# A nanobody against a winged helix-turn-helix regulator

The starting design is a nanobody (VHH) that sits across one face of a winged helix-turn-helix transcriptional regulator from Pseudomonadota.

Target sequence: MQKNAHRAVELLKCLSNEYRLMLICTLAGGELSVGELNQCMPFLSQSALSQHLAVLRDAGLVNTQRQSQSIVYYLSDSPGLELVEKLNQIYSDAAETE

Starting nanobody: QVQLQESGGGLVQAGGSLRLSCAVSGSISGIIQLGWYRQAPGKQREFVASIIGSGIMMYRDSVKGRFTISRDNAKNTVYLQMNSLKPEDTAVYYCNAILRGRDGRHKIYQYWGQGTQVTVSS

Structure prediction before any mutation:
Amino acid sequence: MQKNAHRAVELLKCLSNEYRLMLICTLAGGELSVGELNQCMPFLSQSALSQHLAVLRDAGLVNTQRQSQSIVYYLSDSPGLELVEKLNQIYSDAAETE
Amino acid sequence: QVQLQESGGGLVQAGGSLRLSCAVSGSISGIIQLGWYRQAPGKQREFVASIIGSGIMMYRDSVKGRFTISRDNAKNTVYLQMNSLKPEDTAVYYCNAILRGRDGRHKIYQYWGQGTQVTVSS
Repeated sequence: MQKNAHRAVELLKCLSNEYRLMLICTLAGGELSVGELNQCMPFLSQSALSQHLAVLRDAGLVNTQRQSQSIVYYLSDSPGLELVEKLNQIYSDAAETE
Repeated sequence: QVQLQESGGGLVQAGGSLRLSCAVSGSISGIIQLGWYRQAPGKQREFVASIIGSGIMMYRDSVKGRFTISRDNAKNTVYLQMNSLKPEDTAVYYCNAILRGRDGRHKIYQYWGQGTQVTVSS
């Protein structure tokens, strides 16, 4: 049937979480380890943070790379991230003061 | 070297409003996020609100709808507009900045302000 509709719905389900949106936006500036992401989001347990990262990785939105004794997360080449970029533009304009 | 300067704290009656400001100055290499935390006497520091460099905002549930975080990118200043204040909002409010490292040693650096007292009387 409509494979593009299914992919769109699965993307939206992945993005319908404030923490996962925050993780994507945080990683937009470059790769970070789980520990560094946890400094950005200290209100999450490391296990909860890892679960959100797993959802993002399974959806193809983030990838991992080994760096020495650490694993770093970075944004993939997924075209689905264009939706997050649009959301950031909308809410970045709303967040600024003039 | 990065400095955070908070202002805007004070004493206010319940139901009142305050606006906190935090200016970020120094060698700013790239802002990952700016935020506000608070610590009441005898309690652990808790998250209040943050704004990611891209503009996504997050709030503690207990302040949603009452507090608004915003920023002025030209001045590297973050604000917290606090409306409908309650006595349980009484705390020292700390500005927090997380910046992208460019020195090859750390990918991020975290900075804290000295805090500004907010007291809400009933």

Numbering is sequential along each chain, with no antibody scheme. All structures and binding effects here are inferred by computation, not observed.

CDR2 lies along the target helix carrying M22 and C25, CDR1 meets target C40, and the framework touches target P42 and F43. CDR3 runs from the target's G29–G30 loop to its E36 and Q39. Each variant is built on the running best, initially this design, and compared with it.

## CDR3 contacts and the CDR2 flank

The first variant pairs I51V with I98L. In CDR2, I51 only grazes target A95, while I98 in CDR3 rests on target C40. The variant is a drop, predicted to bind worse. V51 has no steady contact, and L98 still reaches C40. Side-chain shape may matter, but these contacts don't explain the loss.

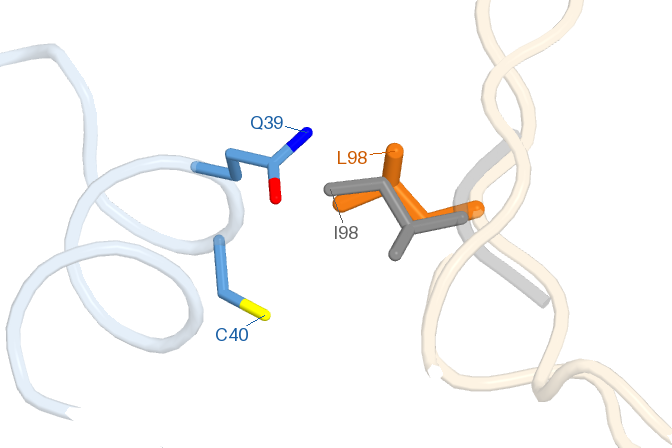
I98L beside target Q39 and C40, with the old side chain gray, the new one orange and target residues blue. The close-ups each come from a single predicted structure, whose polar contacts are dashed; the text goes by what most predictions agree on, which may be fewer bonds.

R100E changes a CDR3 arginine that hydrogen-bonds to the target backbone at T26 and G29 and lies against G29 and G30. With R100E, predicted binding weakens sharply, and no reliable pose emerges. Glutamate cannot donate hydrogen bonds to backbone carbonyls, and its charge probably clashes with nearby target E31.

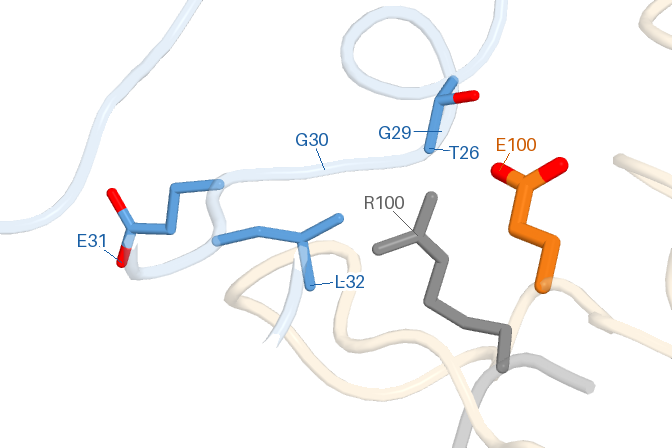
R100E near target T26, G29, G30 and E31.

R100K replaces the same backbone-bonding arginine with another positive residue. The computed effect is unfavorable for binding. K100 touches target G29 but makes neither hydrogen bond, which suggests that charge alone is not enough here.

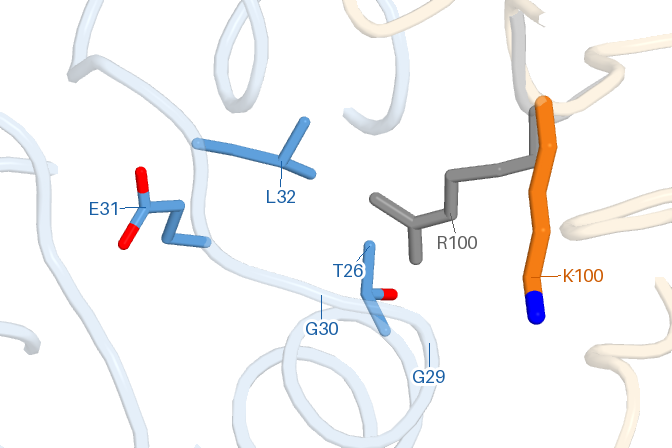
R100K near target T26, G29 and G30.

S54T comes with I98F. The binder's S54 lies against target C25 and N88, and I98 against C40. The pair is predicted to reduce affinity. T54 only brushes target N88 and S92, while F98 covers Q39 and C40 and the binder's Q33 loses its packing on C40. The ring may crowd that spot, though either substitution could be responsible.

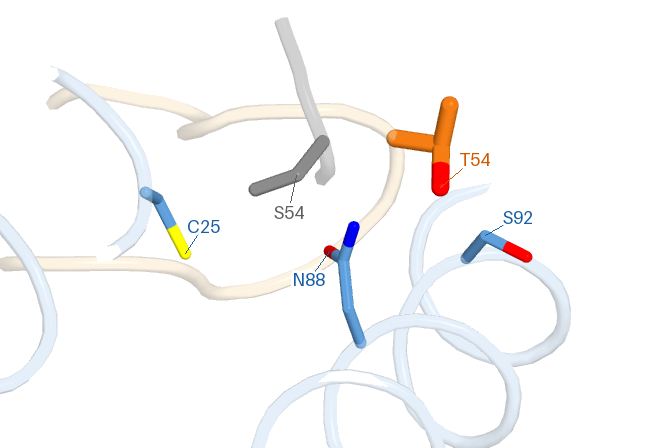
S54T with target C25, N88 and S92.

S54A and R100H alter the serine on target C25 and N88 and the arginine bonded to T26 and G29. The modelled grip loosens. A54 makes only glancing contacts, and H100 keeps the G29 hydrogen bond but not the one to T26. Both positions give something up, so the cost can't be assigned to one.

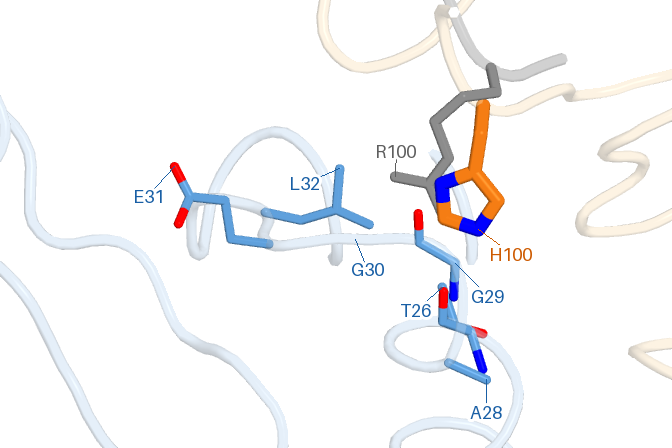
R100H beside target T26, G29, G30 and L32.

S50D is paired with K107P. In CDR2, S50 skims target M22, while K107 in CDR3 lies across target E31, L32 and E36 and hydrogen-bonds to Q67. This variant is a drop, expected to bind worse. P107 keeps only a faint touch on E36, and D50 sits loosely by target M22, C40 and F43. Losing the lysine's reach and putting an acid near nonpolar residues are both plausible costs.

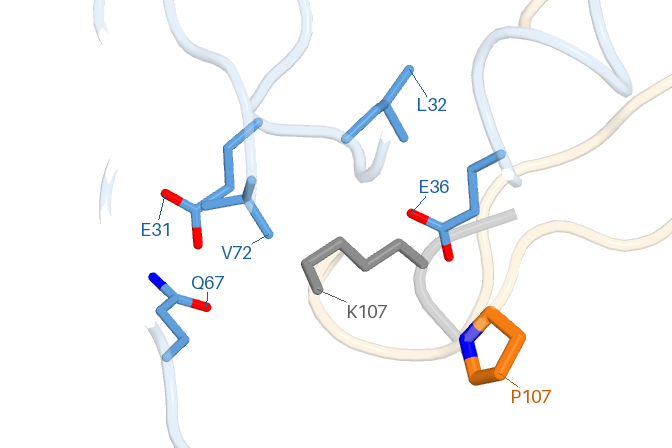
K107P with target E31, L32, E36 and Q67.

I98G removes the binder side chain resting on target C40. With I98G, predicted binding falls steeply, and the complex has no dependable pose. Glycine probably leaves a cavity and makes the base of CDR3 more flexible.

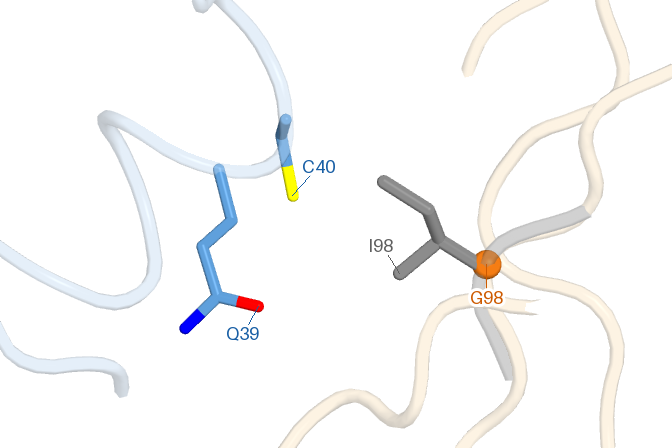
I98G laid onto the earlier design's pose, beside target Q39 and C40.

## The C40–F43 patch and the acidic edge

Q33W replaces a CDR1 glutamine that touches target C40 and hydrogen-bonds to its backbone. The computed effect is strongly unfavorable. W33 reaches target M22, C40 and F43, but the hydrogen bond goes, as does the contact between binder K107 and target E31. Tryptophan may be too bulky to let the rest of the binder seat properly.

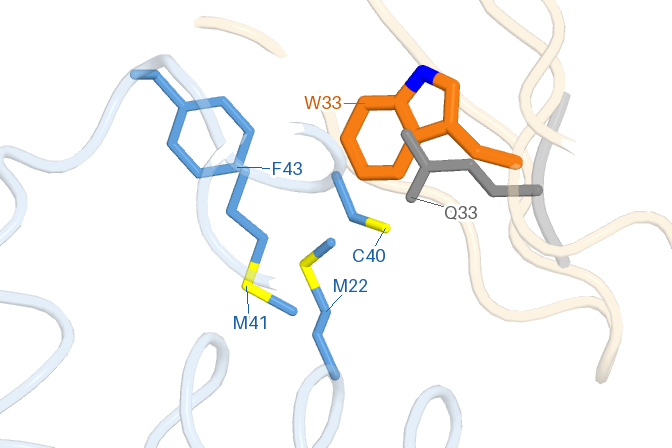
Q33W among target M22, C40, M41 and F43.

S50R lengthens the binder serine that skims target M22. It is modelled as an affinity-reducing change. R50 lands on target F43, but framework residues Y37 and F47 lose their contacts with target P42 and F43. The arginine seems to displace useful packing.

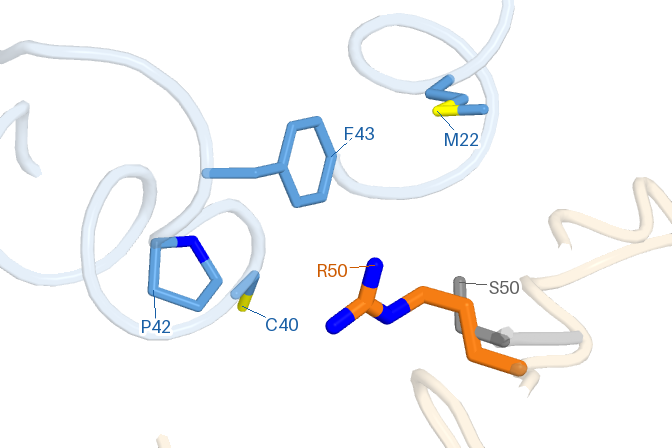
S50R near target M22, P42 and F43.

K107R swaps the lysine that spans target E31, L32 and E36 and bonds to Q67. The predicted grip tightens, and this becomes the running best. R107 keeps all those contacts and adds a salt bridge to target E36. Its broad guanidinium group probably serves the acid and the glutamine together more easily than lysine's single amine.

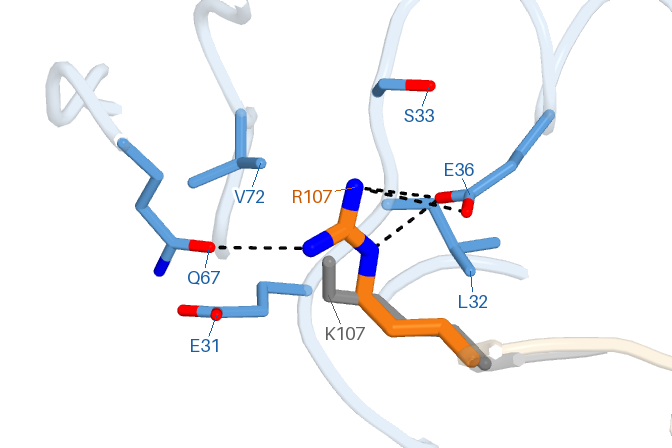
R107 from K107R, with target E31, L32, E36 and Q67.

I32S and Q33R change adjacent CDR1 residues. I32 grazes target T26 and C40, and Q33 both touches C40 and bonds to its backbone. The variant is a clear drop, predicted to bind far worse. R33 keeps the hydrogen bond without the packing, and S32 only brushes T26. A more polar CDR1 probably suits this greasy patch poorly.

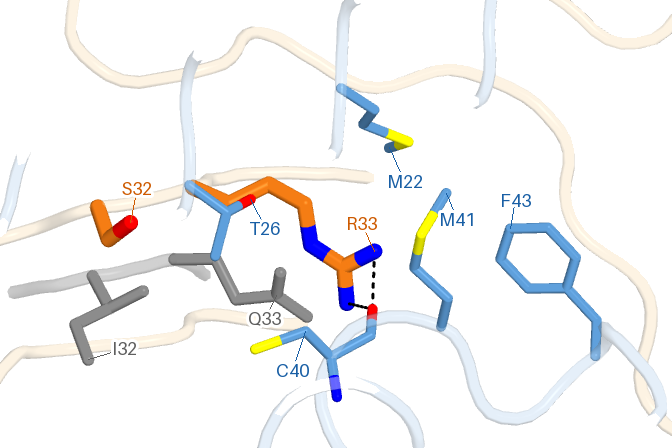
Q33R and I32S near target M22, T26, C40 and F43.

## The M22 helix and the surrounding loops

S54A returns, this time with I56F. In the running best, S54 touches target C25, and I56 lies on L21, M22 and C25. With this pair, predicted binding improves, so both join R107 in the running best. A54 has no steady contact, while F56 covers the same three residues. An aromatic ring may fill this nonpolar stretch of helix better, though F56 is never tested alone.

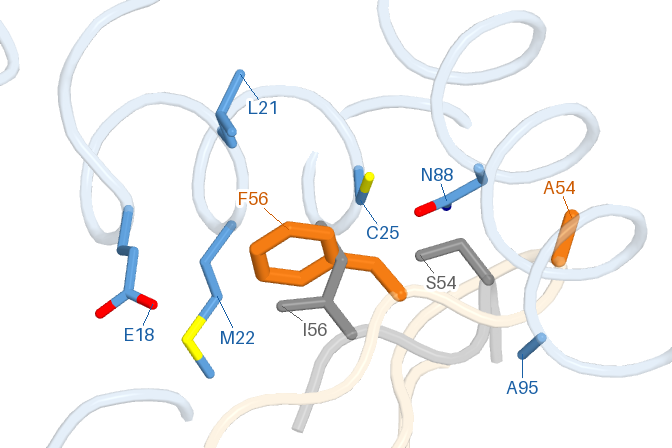
I56F and S54A with target L21, M22, C25 and N88.

Q33V shortens the glutamine that touches target C40 and bonds to its backbone. The computed effect is about neutral, and the running best stays. V33 still rests on C40, and binder I32 now does too, while I52 shifts from target M22 and C25 to F43. The hydrogen bond looks dispensable when compact packing replaces it.

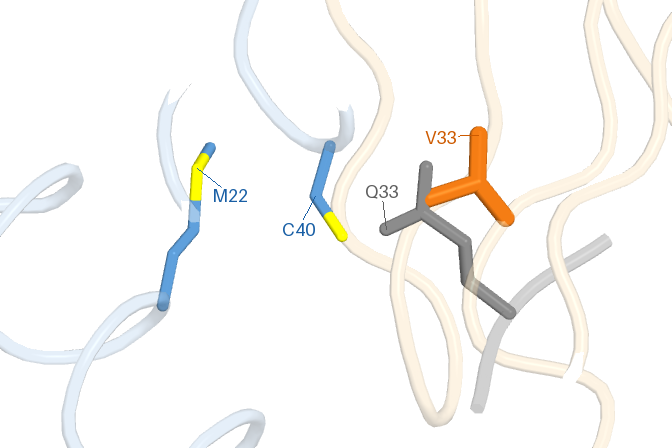
Q33V beside target M22 and C40.

R100P comes with Q110E. R100 holds the target backbone at T26 and G29, while binder Q110 grazes target Q39. The pair is predicted to reduce affinity greatly. E110 gains a hydrogen bond to Q39, but P100 has no steady contact. Proline offers no donor and constrains the loop, making it the likelier cause.

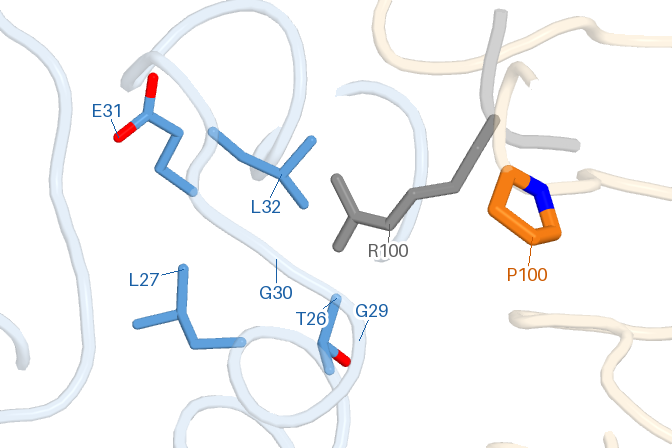
R100P near target T26, G29 and G30.

The next variant combines I32T, Q33W, M58I and Q110S. I32 rests on target T26, Q33 on C40, and M58 on E18, Y19, M22 and F43, while Q110 grazes Q39. The modelled grip loosens greatly. T32 and S110 make no steady contact, W33 touches M22 and F43 but not C40, and I58 keeps only E18 and M22. Q33W fared badly alone, so it probably contributes.

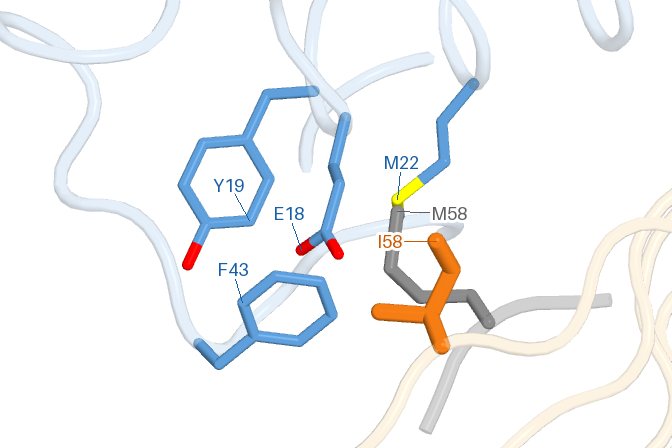
M58I with target E18, Y19, M22 and F43.

R102T changes a CDR3 arginine with no steady target contact. The prediction is no gain, no loss, and the substitution is not carried forward. T102 makes no steady contact either, which likely explains the tolerance.

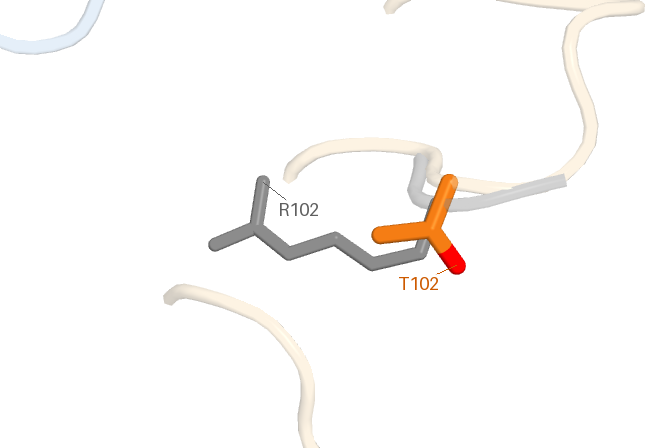
R102T, with no target residue close enough to draw.

## Across the central face

Q33V, I52F, M58E and R100H arrive together. Q33 bonds to target C40, I52 lies on M22, C25 and T26, M58 spans E18, Y19, M22 and F43, and R100 bonds to T26 and G29. With all four, predicted binding improves, giving a new running best.

The pose shifts, and binder K64 loses its salt bridge to target E18. F52 now sits among target M22, C40, M41 and F43, with V33 on C40. E58 hydrogen-bonds to target Y19, and H100 bonds to the T26 backbone while touching G29, G30 and L32. Small V33 may make room for the ring, but no substitution can take sole credit. Q33V was neutral alone and R100H was part of a weaker pair, so context probably matters.

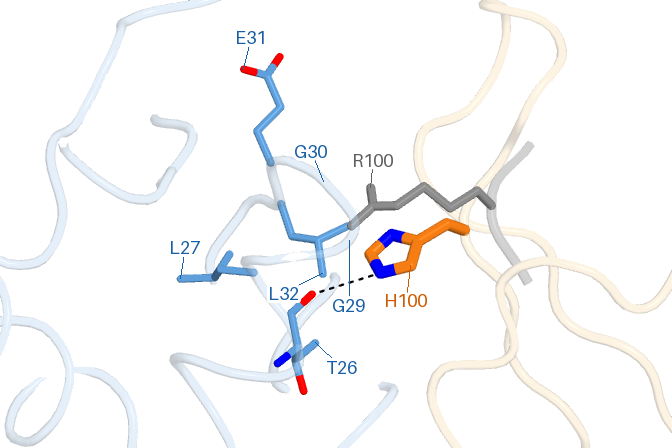
R100H with target T26, G29, G30 and L32.

Another variant combines I32M, E58T, R107K and I108L. I32 touches target T26 and C40, E58 bonds to Y19, R107 pairs with E36, and I108 lies on E36 and Q39. The computed effect is strongly unfavorable. L108 adds target L32 and C40, but T58 loses the Y19 bond, K107 loses the salt bridge, and binder positions 32, 33 and 52 all come off C40. R107K undoes an isolated gain and probably accounts for part of the loss.

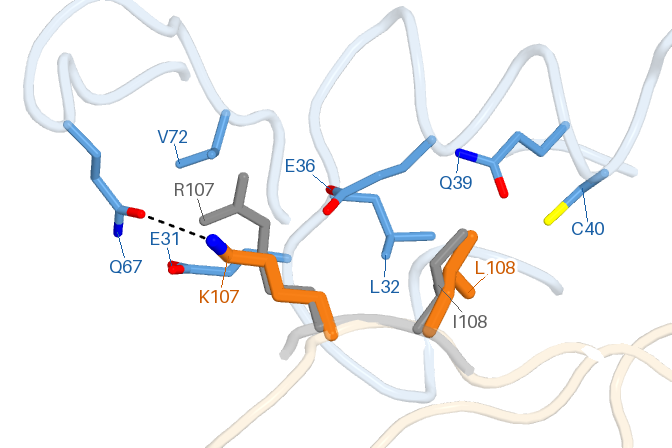
R107K and I108L with target E31, L32, E36, Q39 and Q67.

F52K, F56Y, H100N and I108Y touch all the main CDR2 and CDR3 patches. F52 sits between target M22 and F43, F56 on E18, L21 and M22, H100 along the G29 loop, and I108 on E36 and Q39. The set is predicted to reduce affinity drastically, leaving no credible pose. A lysine in the nonpolar pocket is the obvious suspect, though it isn't isolated.

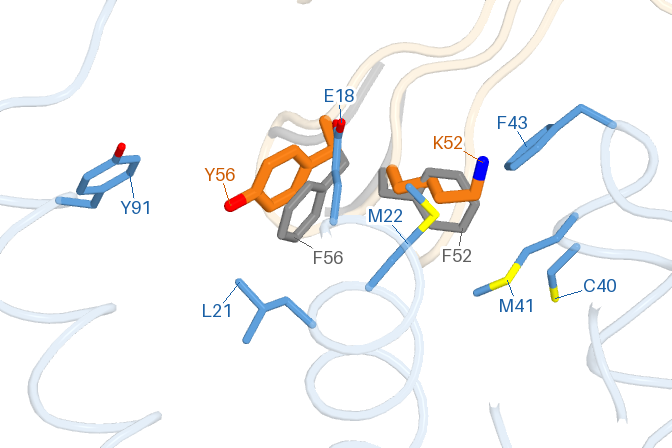
F52K and F56Y laid onto the earlier design's pose, with target L21, M22, C40 and F43.

## What this target wants from a binder

The overall best carries Q33V, I52F, S54A, I56F, M58E, R100H and K107R. It has a confidently modelled interface and is predicted to bind far better than the start.

Final nanobody: QVQLQESGGGLVQAGGSLRLSCAVSGSISGIIVLGWYRQAPGKQREFVASIFGAGFMEYRDSVKGRFTISRDNAKNTVYLQMNSLKPEDTAVYYCNAILHGRDGRHRIYQYWGQGTQVTVSS

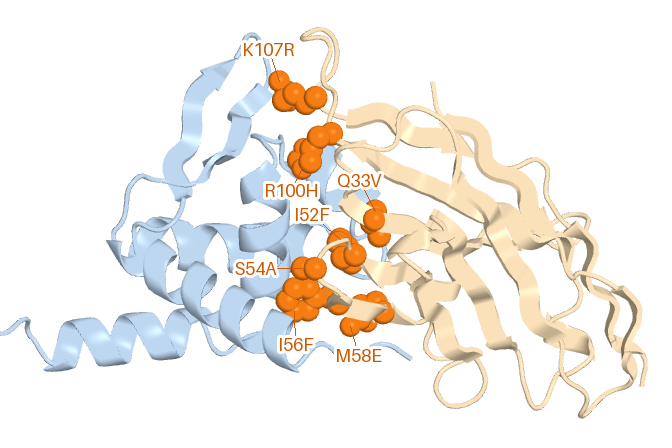
The final complex, with the target pale blue, the binder pale orange and side chains that differ from the start as orange spheres.

The predictions favor a nonpolar center. Binder I32, V33 and I98 surround target C40, F52 fills the space between target M22 and F43, and F47 covers target P42 and F43. Binder F56 lies on target L21 and M22, with small A54 beside C25.

At the edges they favor well-placed polar groups. Arginine at binder 107, the only substitution to show a gain alone, engages target E36 and Q67, with I108 alongside on E36 and Q39. Position 100 appears to need a donor that reaches the target backbone near T26: arginine in the starting pose, histidine in the final one. Binder E58 bonds to target Y19, though its value is known only in combination.

The predictions argue against tryptophan at binder 33, arginine at 50, glycine at 98, and glutamate or lysine at 100. Less certainly, because they came with other substitutions, they disfavor charges at 33, 50 and 52, proline at 100 or 107, and leucine or phenylalanine at 98. Throughout, added contacts count for little when they come at the expense of existing ones.